# Designing a nanobody against a Bacillales aldolase

The target is 2-dehydro-3-deoxyphosphogluconate aldolase from Bacillales.

Target sequence: MPNVLNTLHQSKVIAIIRGIELTQAPPLFEALAAGGIQLAEVTLNTPNALQIIDHMREKYDGRMIIGAGTVLNASKAVEAIHAGAEFLISPNVDQGMIETALAHQVTPMPGAMTPTEIVQAMNYGAPIVKLFPCSSLGPSYLKELRGPLNELNILAVGGITKENAPSYLQAGASSVGIGGNLVALHEIQQGNYSAITTYAEQLMAAVHAVNFQTF

Starting nanobody, numbered sequentially along the chain: EVQLVESGGGVVQPGGSLRLSCAASGFTLSSNFNYWYRQAAGIERELIASITQDGNIRYVDSVKGRFTISRDNSENTMYLQMNSLRAEDTGLYYCASLSQRRRRSRRRPLYWGQGTLVTVSS

This is the structural model for those sequences.
């Protein structure tokens, strides 16, 4: 089976899906896949999130890695794992979530803002840490963080766009998570899934151009 | 047939003790991750204690030091020893068991017992 971390390292992008309806999931996932997205998280505060994860895991097995987001604690981790989530993302560092995920061979990606929180997540065994919210922190914060924590595996999240994703990768993020700028609820509500595919294509092109420049 | 059956609930005064049992059939508890949940009236079910297949144990803060989870692999049974009970511990107690991932699995089965009622009142 593909390793979640290996696929994320190659793809550089996680699509963050929040606030869609169950019936919108199939066309959304198809649009994202067509645009080259290989990893998607469904936030647990999305209506019917566990059903979306279950159904999309069946439909997109082998085409997309599907995880859960907003997994705040061990109880929510158990629910997400039962539904078939392949990775668990949270805005916080919760020991129960991280250890539950690791015990089930599901990849935890806890969110943190400060060096203390990041080191704590690593000490619990997290193989990657979500730096959140990047809209408030910026790429220069990430670059400075990399000084003392130079071997850290960082997923940059918060305010990421196709235009600024390269800056976060250059600043030392291994990957980026992109929500409403990619998974645009306005476009979904109008049935305009082609706009989502186009944005994903442009995003993936921008991200992969950085890979060529940095080898 | 997969089954989890809780027992040992009852009425007890504050400060008292109860021991809950969760007997499994149709699968081996020690192959899974096992949990105790509690549900008070009007509240979502809360995970309160867990034990992994390797015997690693965790508790939520509200029960730490008062409750002890254990597993008897020869009897395929999990226990919750509840000491120093408080009115706030009143609720329906469930055991649950989450299967380990096999080779390739879209879903990991999650089994539930039917619950045993604990009432702490003076």

All structures and outcomes here come from computation, and none has been measured in the laboratory.

## 1. What do F33Y and R108Q do together?

This mutant combines F33->Y in CDR1 with R108->Q in CDR3. Binder F33 rests against target A103 and H104, while binder R108 touches target I81 and H104 and hydrogen-bonds to H82 and H104.

Predicted affinity falls relative to the start. The mutant cannot be placed reliably on the target, and neither substitution can be blamed alone.

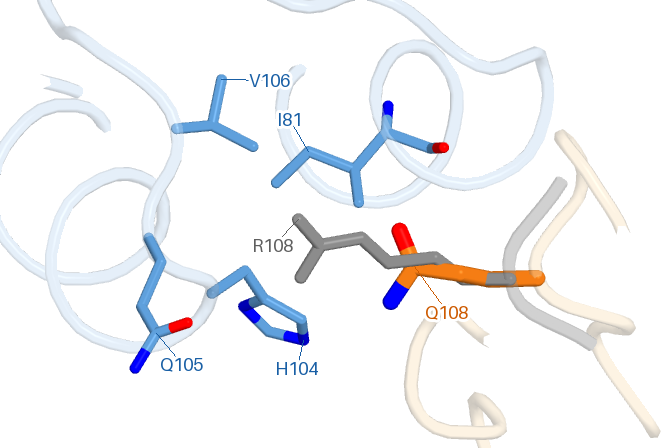
R108->Q near target I81, H104, Q105 and V106, with the old side chain gray, the new one orange and target residues blue. Throughout, dashed lines are the polar contacts of just the one model drawn; the text counts only contacts that most of the models share.

## 2. How does R58->W fare?

Binder R58, in CDR2, forms a salt bridge with target E99.

The mutant scores about level with the start and is not kept. Tryptophan lies against target A74, G96 and E99, and binder Y35 reaches target H104. This packing may offset losing the salt bridge and several other contacts with H104.

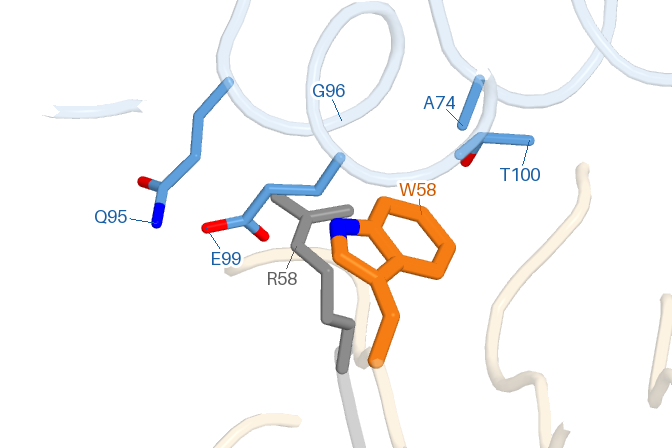
R58->W beside target A74, G96 and E99.

## 3. What happens with L98->V and R108->E?

Binder L98, in CDR3, nestles among target V78, I81, H82 and H104. Binder R108 contacts the last three as well.

The pair is computed to be strongly unfavorable, and no dependable binding arrangement emerges. A shorter side chain at 98, a reversed charge at 108, or both may disrupt this shared patch.

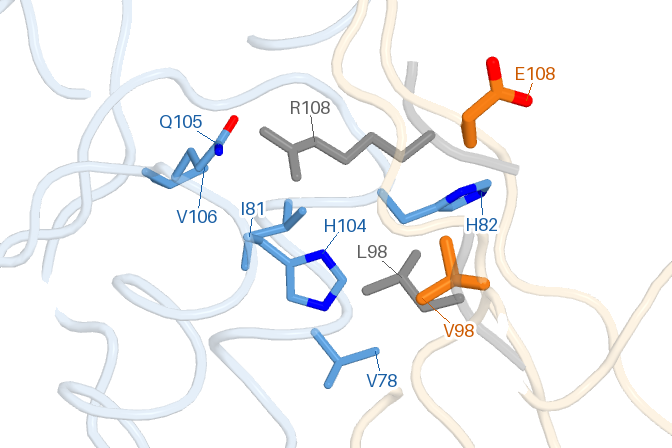
L98->V and R108->E laid onto the earlier design's pose, near target V78, I81, H82 and H104.

## 4. What about L98->R with S99->T?

Binder L98 fills that same largely nonpolar patch, while its neighbor S99 only grazes target H104.

This mutant scores far below the start, and its position on the target is uncertain. Burying a charge at 98 is a plausible cost, although the threonine may contribute.

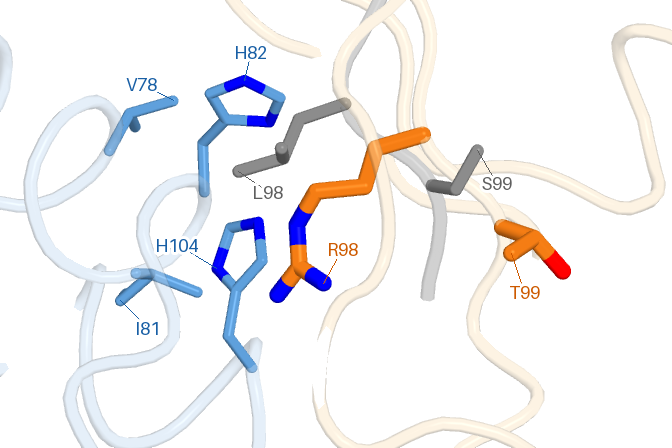
L98->R and S99->T near target V78, I81, H82 and H104.

## 5. What does R58->Y do?

Tyrosine replaces the binder arginine that pairs with target E99.

The mutant is expected to be a weaker binder than the start. No trustworthy model of the complex shows why. Perhaps tyrosine gives up the salt bridge without the compensating packing of the larger tryptophan.

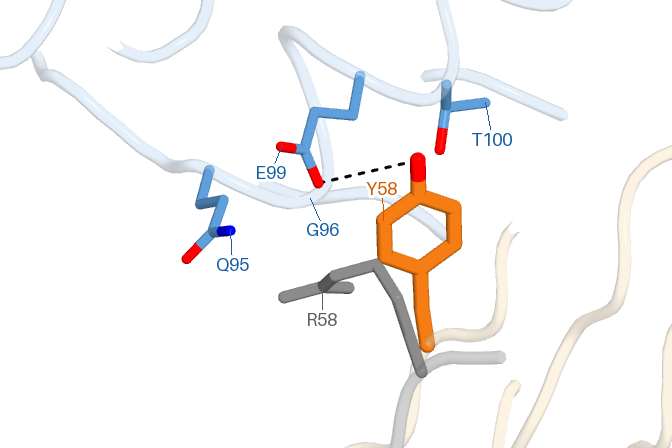
R58->Y near target Q95, G96, E99 and T100.

## 6. What is the effect of F33->V?

A small, branched side chain replaces the binder ring lying against target A103 and H104.

Predicted affinity rises sharply, and F33->V is carried forward in the best design so far. Valine still touches target H104. Binder Q100 gains a hydrogen bond to the backbone of target A103, while binder R108 loses one to H104. Removing the ring may make room for CDR3 to settle against this target helix.

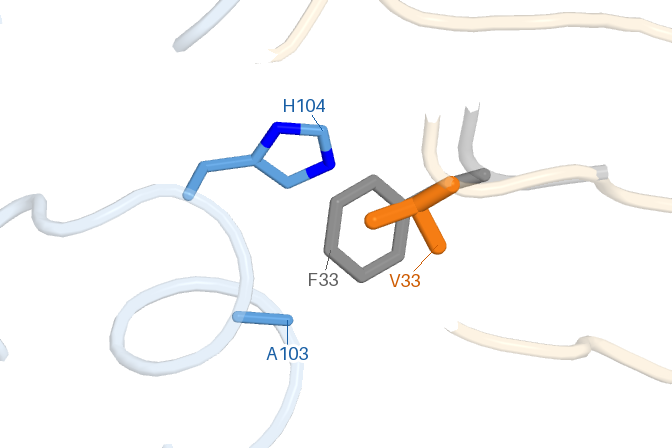
F33->V beside target A103 and H104.

## 7. How do R58->W and R108->L combine?

In the best design so far, binder R58 touches target G96. Binder R108 lies against target I81 and H104 and hydrogen-bonds to H82 and the H104 backbone.

The combination scores far below that design. Tryptophan contacts target A74 and G96, leucine retains only the bond from its backbone to target H82, and binder R101 nears the similarly charged target R57. Either substitution could be responsible.

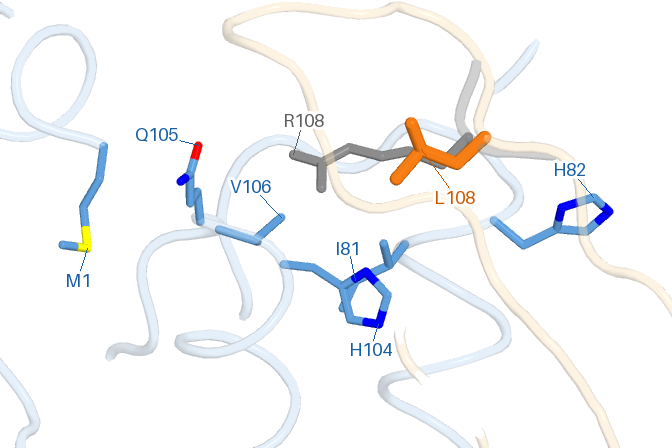
R108->L near target I81, H82 and H104.

## 8. What does R58->W do alone, now that V33 is present?

Only the binder arginine touching target G96 changes.

Predicted affinity falls steeply. Tryptophan meets target A74, Q95 and G96, and the nanobody shifts on the target. This substitution is neutral in the starting design, so the arrangement adopted with V33 may be less able to accommodate a bulky ring. It could also account for the previous mutant's loss.

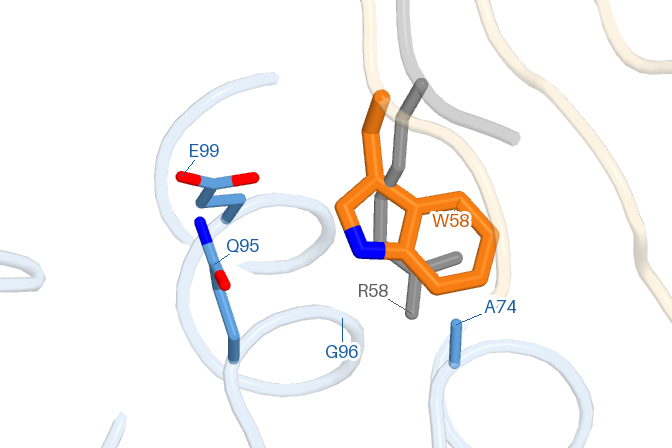
R58->W beside target A74, Q95, G96 and E99.

## 9. What comes of Q53->I and P109->T?

Both binder positions are peripheral: Q53 in CDR2 brushes target A103, and P109 in CDR3 brushes target H82.

The mutant scores above the best design so far and replaces it, so both substitutions join V33. Isoleucine makes no lasting contact, and threonine still only skims H82. Binder L98 loses its packing with target V78, as does binder R108 with target H104. The contacts do not explain the gain, and neither substitution can take sole credit.

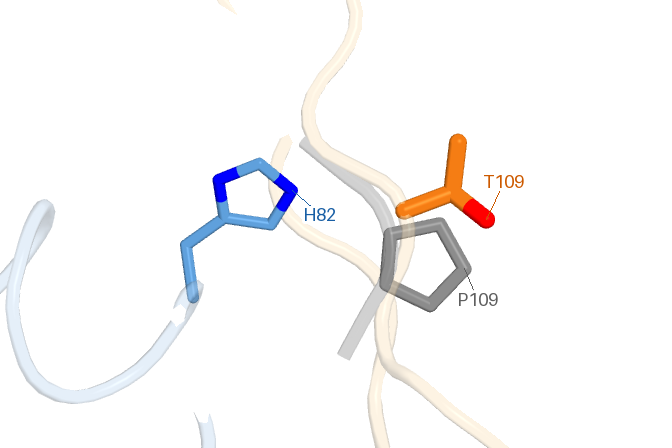
P109->T beside target H82.

## 10. How does the design respond to Q100->I?

Binder Q100, in CDR3, now hydrogen-bonds to target H104 and the backbone of A103.

The substitution is computed to be unfavorable. Isoleucine makes only glancing contact with both residues. Its side chain cannot form hydrogen bonds, which probably explains the loss.

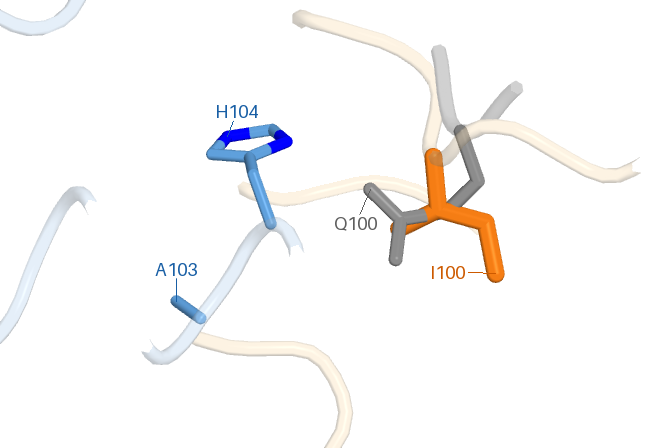
Q100->I beside target A103 and H104.

## 11. What does L98->M do?

Binder L98 currently sits against target I81, H82 and H104.

Predicted affinity is essentially unchanged, and leucine stays. Methionine keeps those contacts and reaches target V78, while binder L110 loses touch with V78. A flexible hydrophobic side chain of similar size seems to be an even trade.

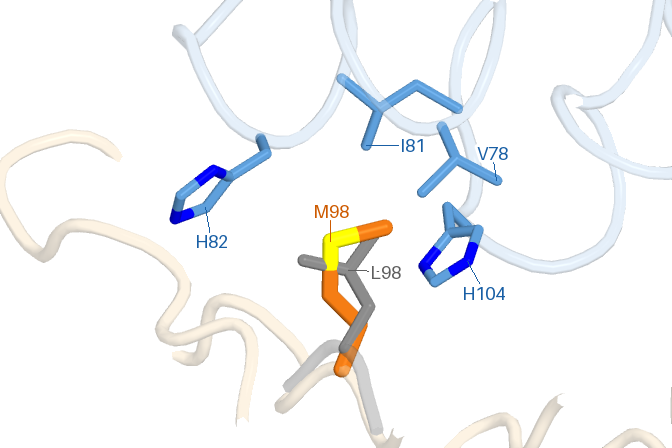
L98->M among target V78, I81, H82 and H104.

## 12. What happens with R108->P?

Binder R108 leans on target I81 and hydrogen-bonds to the backbone of target H104.

The mutant scores on a par with the best design so far and is not adopted. Proline loses the bond but keeps the I81 contact. Binder R101 and R107 gain packing with target G84 and H82, respectively, which may help compensate.

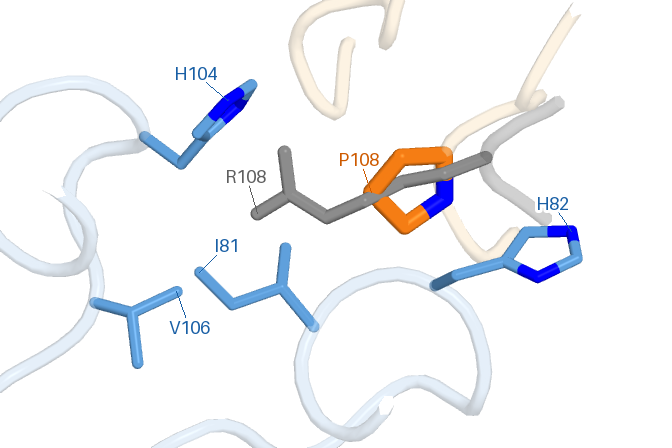
R108->P near target I81, H82, H104 and V106.

## 13. How does L98->M fare alongside R108->A?

Binder L98 touches target I81, H82 and H104, while binder R108 contacts I81 and the H104 backbone.

A weaker binder is expected. Methionine again adds target V78, but alanine loses both of arginine's contacts and scarcely reaches H82. Since L98->M alone is neutral, alanine is the likelier cause, perhaps because it lacks the I81 packing that proline preserves.

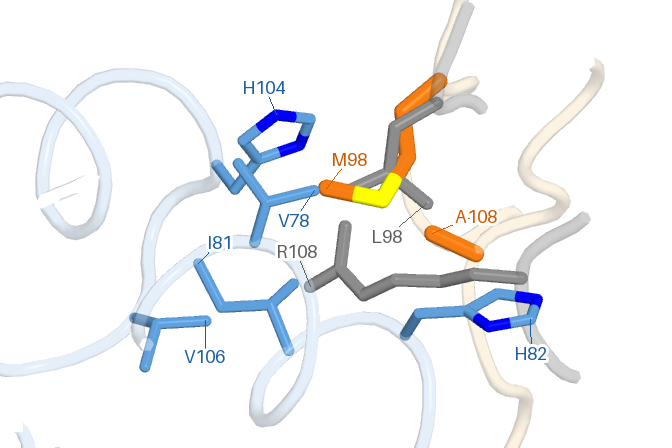
L98->M and R108->A near target V78, I81, H82 and H104.

## 14. What do R102->K and R106->E do?

Neither of these binder CDR3 arginines holds a consistent contact with the target.

Predicted affinity stays about the same, and the pair is not kept. The new side chains find no stable partners either, which is probably why even a charge reversal is tolerated.

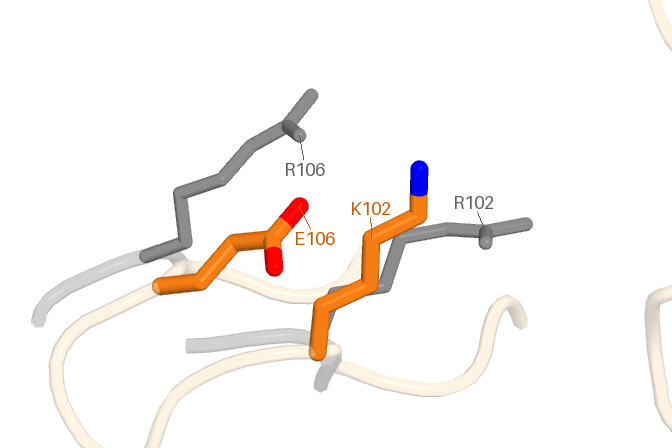
R102->K and R106->E, with no target residue close enough to draw.

## 15. What follows from R58->W with Q100->I?

Binder R58 touches target G96, and binder Q100 hydrogen-bonds to target A103 and H104.

The pair is computed to be highly unfavorable. Tryptophan lies against target A74 and G96, while isoleucine loses both bonds. Each substitution is also unfavorable alone in designs carrying V33, so both probably contribute.

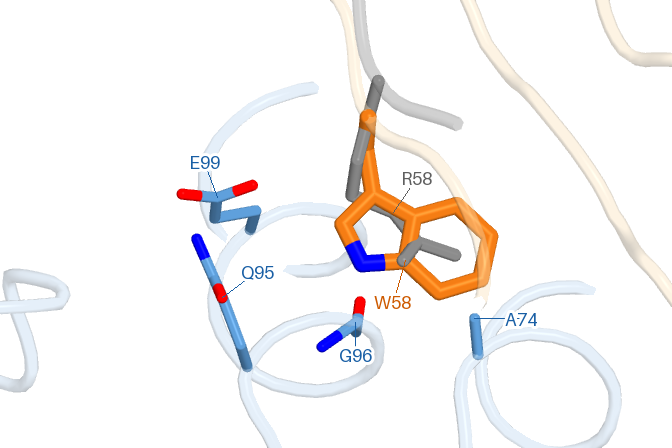
R58->W near target A74, Q95, G96 and E99.

## Which design comes out best?

The best design carries F33->V, Q53->I and P109->T. It scores far above the start, and its interface is predicted with confidence.

Final sequence: EVQLVESGGGVVQPGGSLRLSCAASGFTLSSNVNYWYRQAAGIERELIASITIDGNIRYVDSVKGRFTISRDNSENTMYLQMNSLRAEDTGLYYCASLSQRRRRSRRRTLYWGQGTLVTVSS

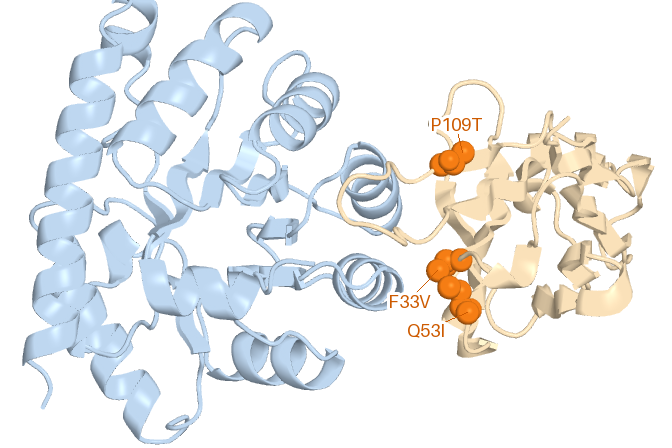
The whole final complex, with the target pale blue, the binder pale orange and side chains that differ from the start as orange spheres.

## What does this target want from a binder?

The predictions favor covering the helical patch formed by target V78, I81, H82, A103 and H104. That calls for a small hydrophobic residue such as valine at binder position 33, leucine or methionine at 98, and a hydrogen-bonding glutamine at 100. Position 108 appears to need a side chain that reaches target I81, as arginine and proline do. Arginine is preferred at 58, and I53 with T109 is favored as a pair for unclear reasons.

Other modelled contacts are untested by substitution. Binder Y35 and L110 join the central patch, and binder L47 covers target A74 and S75. CDR3 arginines form salt bridges: R101 with target E86, R104 with target D61 and E86, and R107 with target D54 and E58.

The predictions argue against aromatic residues at binder position 58, especially tryptophan once V33 is present, and against isoleucine at 100. Valine or arginine at 98 and alanine, glutamine or glutamate at 108 are also suspect, although that evidence comes only from paired substitutions.